# Mutating a nanobody against an OmpR/PhoB-type domain

The target is an OmpR/PhoB-type domain-containing protein from Alphaproteobacteria: MERALERPAPRRLLVGDVDLDPRTRSVKRGGRHVRIGPKEFRLLESLMEQPGRVLSRDELLRAVWGHAAEVELRTVDAHVSRLRRALVRGRESDPIETFRGVGYSFVER

The starting binder is a 115-residue nanobody: EVQLVESGGGLVQAGESLRLSCAASGSTSGIIFTGWYRQPPGKQREGVAAINSRDHKVYAESVKGRFAISKANAKNTVYLQMNSLRPEDTAVYYCKVVTRTDGYWGQGTQVTVSS

A model of the two together, with the target as the first chain:
């Protein structure tokens, strides 16, 4: 009866060449460390939890900023833009697909 | 390597319904999600609805409750049921499939809703 001692660890996410570790709050892409802020980290984590699912801007706003905050949907777009700039270097593909006016998806490349 | 054919557009009165179809052919096994977009006259193309391989669906706020996306996997076809149409739904409707490597667009089908 040791169930209380065997809780699941926070889930590390590996989708394509992007590796996100919530325990250390670190992101790597193909071994390269990707430096991003806390909001970009939570956005990336939300998208990577369900690859190929289009998450609406409202869903992302709630996941990252919580509800009650009066944050505009365009704030999500600005943070996704910063996340993309950090994720995509050189000849790397962009793993984030935009569904214009609606939301974003992480697509395994 | 994926070809898309949209159909089902036309001219209808406000409040009526249309069903759009997007039939995919070619290398369809790699499709991650299929989306419907629309381009109103003089405006940017905007997302309407999408469905992925696990039947997760998303809708633009302007169409929630009126439009429904679905798919028939045996036919490689995605549908958009558009109910309670309004004049502001007038647009060319496009389907797009997203694969691991690329996105593919159809040629578009016109929907015109008169008051």
């Amino acid at each position: 009866m040791e169930r209380a001692l065997e809780r699941p660890a926070p889930r590390r996410l590996l989708v394509g060449d992007v590796d996100l570790d919530p325990r250390t709050r670190s992101v790597k892409r193909g071994g390269r460390h990707v430096r991003i802020g806390p909001k970009e980290f939570r956005l990336l984590e939300s998208l990577m939890e369900q690859p190929g699912r289009v998450l609406s801007r409202d869903e992302l706003l709630r996941a990252v900023w919580g509800h009650a905050a009066e944050v505009e949907l365009r704030t999500v777009d600005a943070h996704v833009s910063r996340l993309r700039r950090a994720l995509v270097r050189g000849r790397e593909s962009d793993p984030i697909e935009t569904f214009r006016g609606v939301g974003y998806s992480f697509v395994e490349r | 390597e994926v070809q898309l054919v949209e159909s089902g557009g036309g001219l209808v009165q406000a409040g009526e319904s249309l069903r759009l179809s997007c039939a995919a052919s070619g290398s369809t096994s790699g499709i991650i999600f299929t989306g419907w977009y629309r381009q109103p006259p003089g405006k940017q193309r905007e997302g309407v609805a999408a469905i992925n391989s696990r039947d997760h669906k998303v809708y633009a706020e302007s169409v929630k409750g009126r439009f429904a996306i679905s798919k028939a996997n045996a036919k490689n076809t995605v549908y958009l049921q558009m109910n309670s149409l309004r004049p502001e739904d007038t647009a060319v409707y496009y389907c797009k499939v997203v694969t691991r490597t690329d996105g593919y667009w159809g040629q578009g089908t016109q929907v015109t809703v008169s008051s």

Residues are numbered sequentially along each chain, with no antibody numbering scheme. All structures and binding outcomes here are computed, and none has been measured.

The site combines strands and loops. On the strands, target F99 is surrounded by binder Y37, A50 and V58, while target E97 forms a salt bridge with binder K96. The target loop carrying G52, R53 and V54 meets CDR1 and CDR2. CDR3 reaches the target's last residues, V107 to R109, and framework G47 makes a backbone-to-backbone hydrogen bond with target R100.

1. When F to Q at position 33 and N to D at position 52 are introduced, the predicted complex is far weaker. Binder F33 in CDR1 rests against target V54 and E97, and glutamine trades that packing for a hydrogen bond to the V54 backbone. In CDR2, D52 loses the asparagine's bond to the target G52 backbone, and binder T99 also lets go of target R109. Either mutation could be responsible.

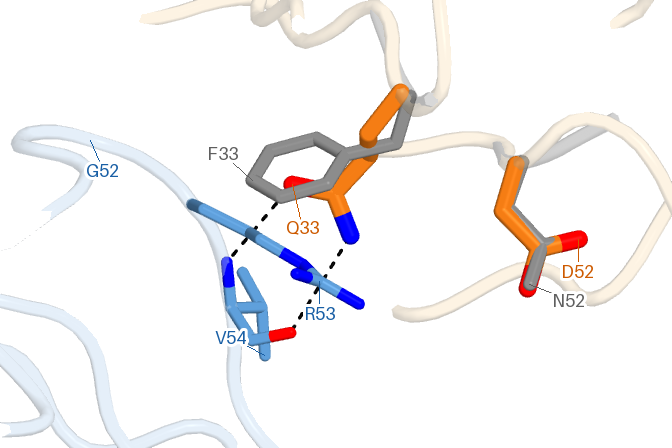
F to Q at position 33 and N to D at position 52, with old side chains (gray) overlaid on the new pose (new side chains orange) beside target G52, R53 and V54 (blue). Here and below, any dashes link polar atoms that lie close in one sampled model; the text follows the consensus of the predictions, so the two can differ.

2. Combining N to R at position 52 with Y to K at position 59 greatly weakens predicted binding. The mutant cannot be placed reliably, so its contacts are unknown. Binder Y59 only grazes target V102, which makes the long arginine, replacing a short amide bonded to target G52, the likelier cause.

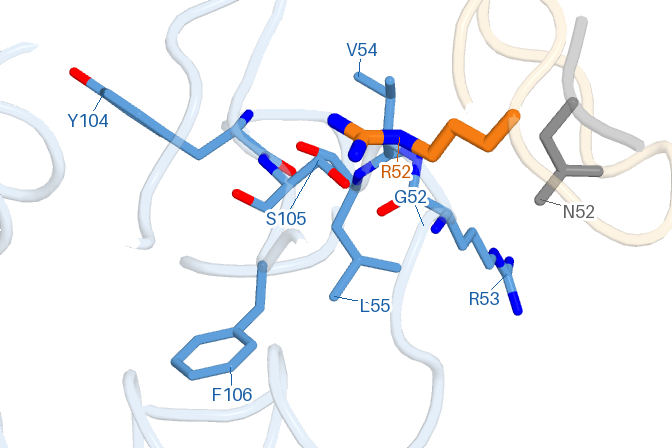
N to R at position 52, superposed on the earlier pose near target G52 to L55 and Y104 to F106.

3. With H to F at position 56 and V to A at position 58, modelled affinity falls sharply, and no dependable binding geometry emerges. Phenylalanine cannot reproduce the hydrogen bond from binder H56 to target R53. Alanine would also cover less of the hydrophobic patch that binder V58 occupies, formed by target V54, F99 and V102.

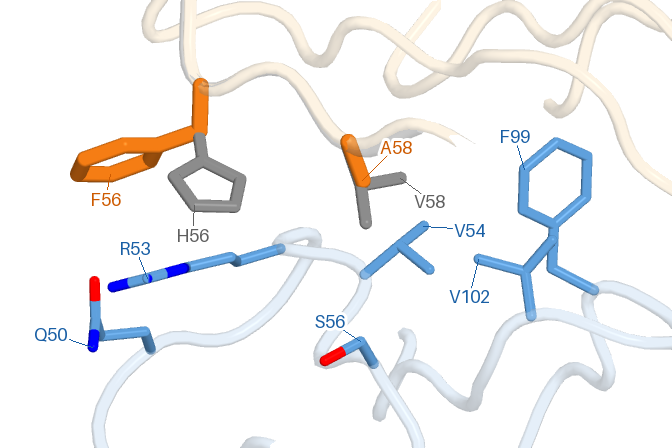
H to F at position 56 and V to A at position 58, on the earlier pose near target R53, V54, F99 and V102.

4. The mutant with F to N at position 33 and H to W at position 56 is predicted to bind about as well as the starting design, which is retained. Binder N33 gives up the aromatic packing and bonds to the target G52 backbone, while binder N52 loses its bond there. Binder W56 lies against target Q50 and R53 and hydrogen-bonds to Q50. The gains may offset the losses.

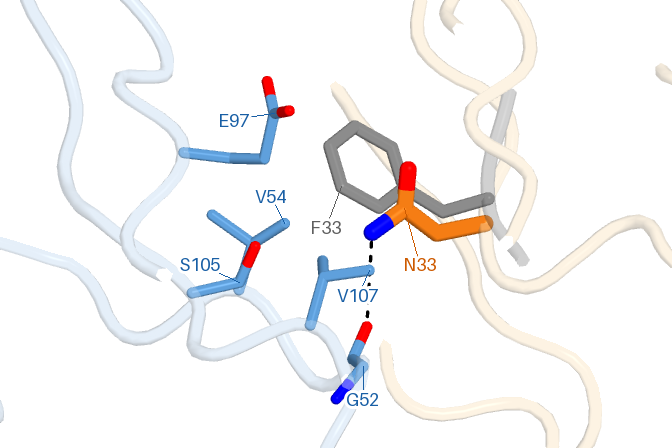
F to N at position 33, with target G52, V54, E97, S105 and V107.

5. Changing R to T at position 100 and G to N at position 103 makes the nanobody bind better in the prediction. In CDR3, T100 gives up the arginine's salt bridge to target E108 and its backbone bond to R109. However, N103 hydrogen-bonds to target E97 and R109, where glycine had no lasting contact. Binder Y37 also gains a bond to the target T98 backbone, while H56 loses its bond to target R53. The new bonds plausibly outweigh the old, and this becomes the best design so far.

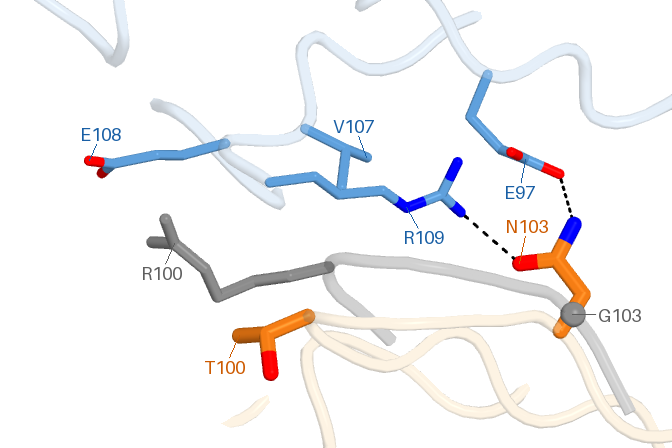
R to T at position 100 and G to N at position 103, with target E97 and V107 to R109.

6. With V to Q at position 58 and K to R at position 96, the nanobody is expected to bind far more loosely than this new design. No convincing complex is found. Glutamine brings a polar amide to the largely hydrophobic surface of target V54, S56, F99 and V102. Arginine keeps the positive charge, but its broader tip may fit poorly against target E97.

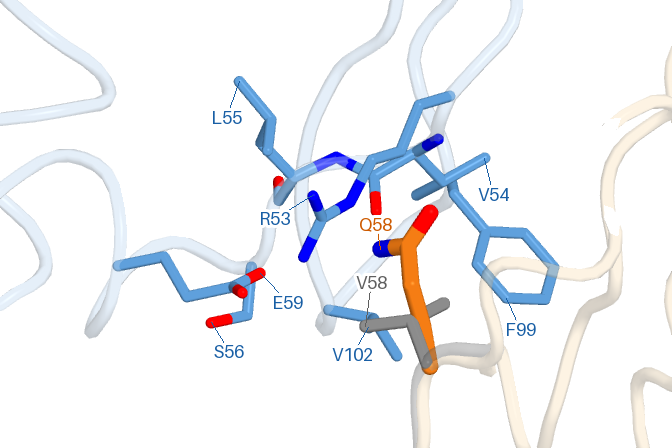
V to Q at position 58, on the earlier pose near target V54, S56, F99 and V102.

7. When G to P at position 35 and A to D at position 50 are introduced, the computed complex is much weaker and its arrangement uncertain. Binder A50 sits against target F99, and binder G35 just brushes it. Aspartate would bury a charge beside that ring, while proline could distort the nanobody's own strand.

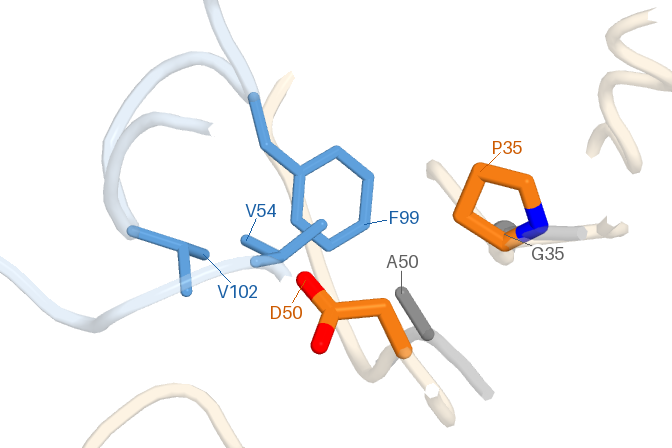
G to P at position 35 and A to D at position 50, on the earlier pose near target V54, F99 and V102.

8. Pairing N to D at position 52 with T to I at position 99 weakens predicted binding. Binder D52 only skims target G52 and R53, probably because aspartate cannot donate a hydrogen bond as asparagine does. Binder I99 loses the backbone bond to target R109, suggesting that the side chain influences how CDR3 lies.

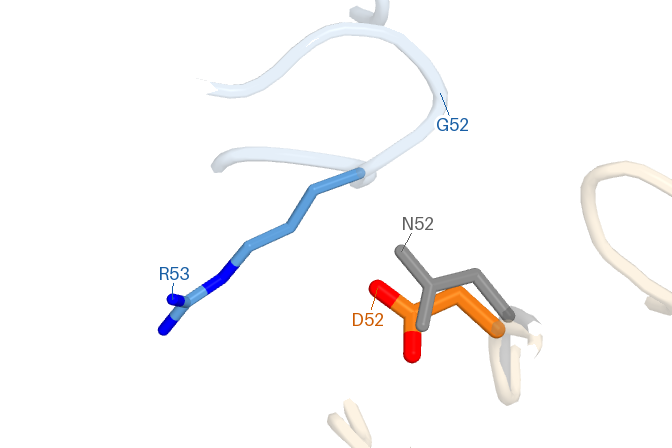
N to D at position 52, with target G52 and R53.

9. As a result of N to V at position 52 and T to Y at position 99, computed affinity drops steeply, leaving no trustworthy structure. Valine has no polar group to offer the target G52 backbone, and a bulky tyrosine might pull CDR3 away from target R109.

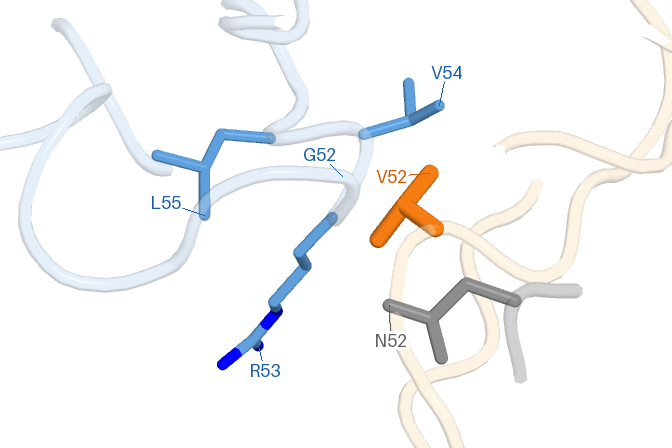
N to V at position 52, on the earlier pose near target G52 to L55.

10. Mutating A to V at position 50 and K to R at position 96 makes predicted binding far worse. The new contacts cannot be assigned with confidence. Valine may crowd target F99 where alanine fits, and arginine may disturb the salt bridge to target E97. Both mutants with binder R96 so far have fared badly, but neither isolates it.

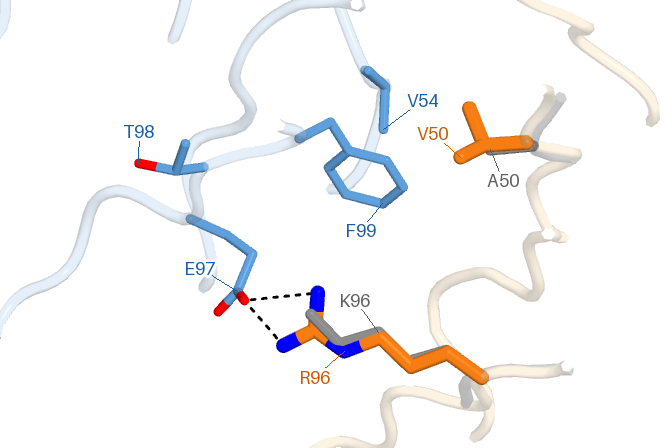
A to V at position 50 and K to R at position 96, with target V54, E97, T98 and F99.

11. The mutant carrying N to R at position 52 and Y to L at position 59 is modelled as a much poorer binder than the best design so far, with no settled orientation. Leucine in place of mutant 2's lysine gives the same result. That fits arginine being too large beside target G52, although both mutants also remove binder Y59, which might support CDR2.

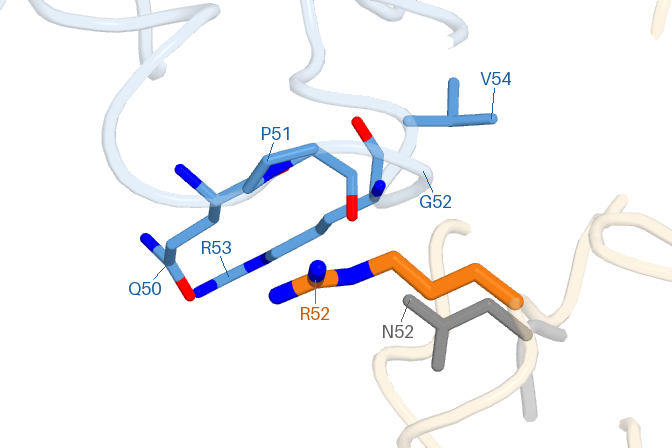
N to R at position 52, on the earlier pose near target Q50 to V54.

12. With V to T at position 98 and N to S at position 103, the predicted hold on the target is far looser, and the docking is unresolved. Threonine puts a hydroxyl where binder V98 presses against target E97 and V107. Serine is probably too short to bridge target E97 and R109 as binder N103 does.

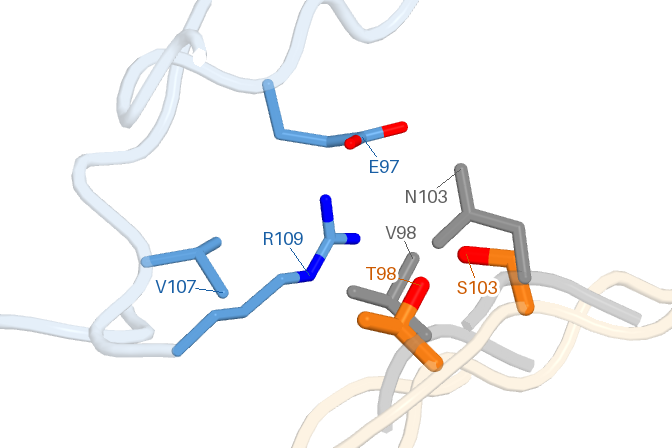
V to T at position 98 and N to S at position 103, on the earlier pose near target E97, V107 and R109.

13. When A to V at position 50 and D to Y at position 102 are introduced, the modelled complex is far weaker and too uncertain to inspect. Binder D102 has only a glancing contact with target R109. Since valine is shared with mutant 10, crowding of target F99 is the simplest inference, though tyrosine could also upset CDR3.

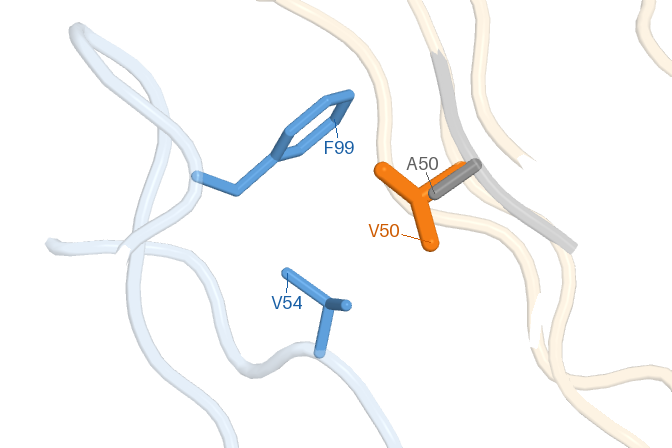
A to V at position 50, on the earlier pose near target V54 and F99.

14. Combining F to M at position 33 with T to K at position 100 weakens computed binding. Binder M33 settles against target F99 instead of V54 and E97. Binder I32 comes away from target G52 and V107, and binder V58 from target F99, so the ring may have helped seat its neighbours. Binder K100, despite its charge, only grazes target E108 and R109, as threonine does.

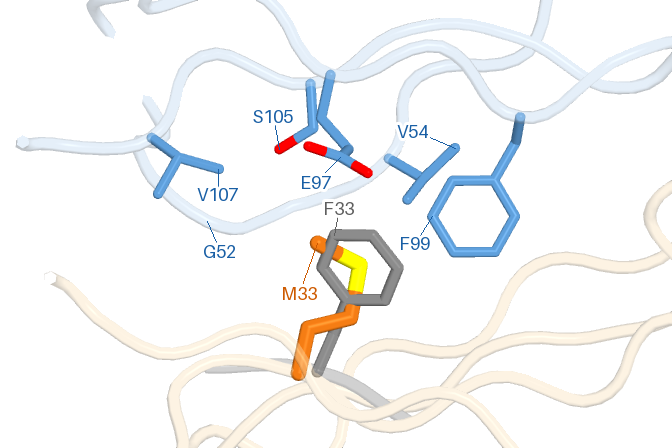
F to M at position 33, with target G52, V54, E97, F99 and V107.

15. As a result of T to S at position 99 and D to G at position 102, predicted affinity increases. The contacts do not explain why: binder S99 keeps the backbone bond to target R109, and G102 is as peripheral as the aspartate. Smaller residues may let CDR3 turn with less strain. Both mutations are carried forward in the best design so far.

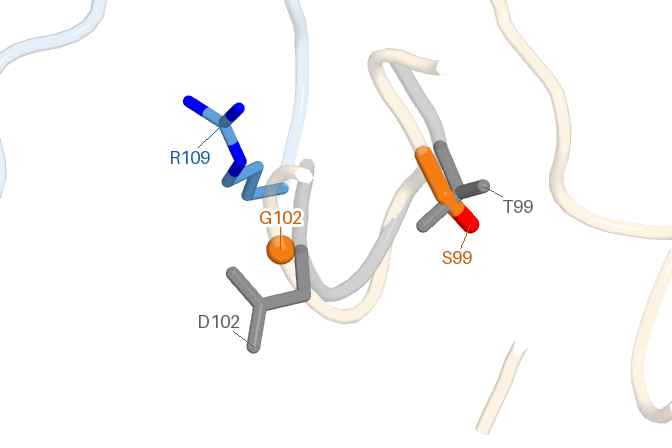
T to S at position 99 and D to G at position 102, with target R109.

16. Changing N to Q at position 52 and S to E at position 99 is predicted to make the nanobody bind far worse, and no reliable placement is found. Glutamine retains the amide but holds it one carbon farther out, perhaps overshooting the target G52 backbone. Glutamate adds bulk and charge where CDR3 meets target R109, and may share the blame.

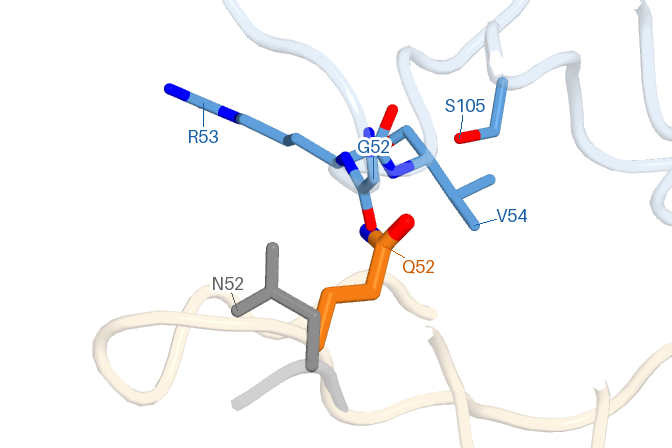
N to Q at position 52, on the earlier pose near target G52, R53, V54 and S105.

17. The mutant with S to R at position 99 and G to E at position 102 is computed to be a worse binder than the best design so far. Binder R99 keeps the backbone bond to target R109, and E102 loses only a marginal contact with it. These small changes explain little, but the result fits a loop that prefers compact residues.

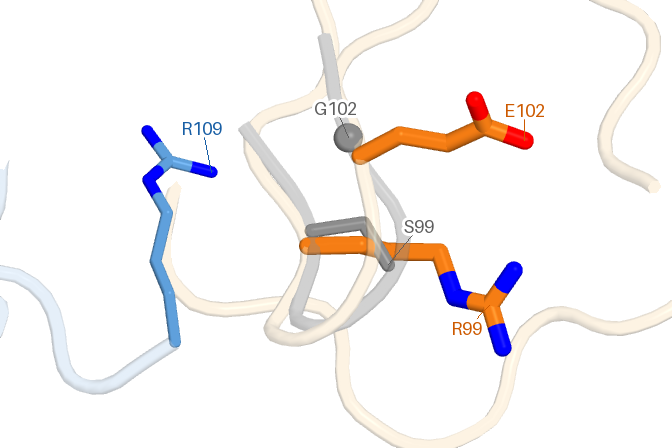
S to R at position 99 and G to E at position 102, with target R109.

18. With I to V at position 32 and G to T at position 102, expected binding is about the same, and neither mutation is kept. Binder V32 still covers target G52 and V107. Binder T102 makes no persistent contact, while binder V98 picks up packing against target V107. Glycine therefore seems dispensable at position 102, at least in this pairing.

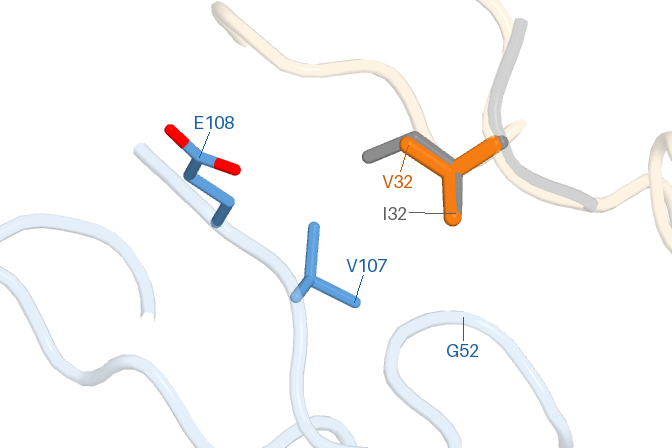
I to V at position 32, with target G52, V107 and E108.

The best design overall is mutant 15, which has a confidently modelled interface and is predicted to bind far better than the start. Its mutations all lie in CDR3: T to S at position 99, R to T at position 100, D to G at position 102 and G to N at position 103.

Its sequence is: EVQLVESGGGLVQAGESLRLSCAASGSTSGIIFTGWYRQPPGKQREGVAAINSRDHKVYAESVKGRFAISKANAKNTVYLQMNSLRPEDTAVYYCKVVSTTGNYWGQGTQVTVSS

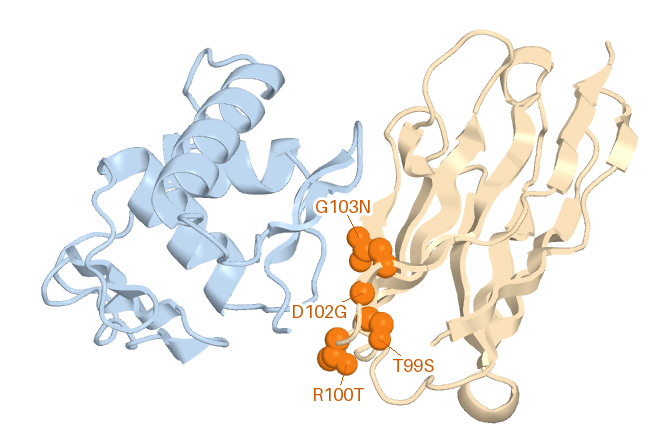
The final complex, with the target pale blue, the binder pale orange and side chains that differ from the start as orange spheres.

The predictions favor a binder that fits closely around target F99 and V54, using aromatic Y37, small A50 and hydrophobic V58. Binder Y37 also bonds to the target T98 backbone, while framework Q44, R45 and G47 hydrogen-bond to target R100, though none of these four is varied. Beside target G52, the preference is for asparagine at binder position 52 and a branched hydrophobic residue at 32. Binder F33 and H56 add packing, with N33 and W56 together a comparable alternative.

In CDR3, the favored arrangement surrounds target E97 with K96 for charge, V98 for packing and N103 for hydrogen bonds that extend to target R109. Compact residues at binder positions 99 and 102 do best, and a salt bridge to target E108 appears unnecessary.

The predictions disfavor bulk or charge at binder position 50, proline at 35, a smaller or polar residue at 58, arginine at 96, large residues at 99, and every replacement tried at 52. Because all the mutations come in pairs, each single-position preference remains an inference.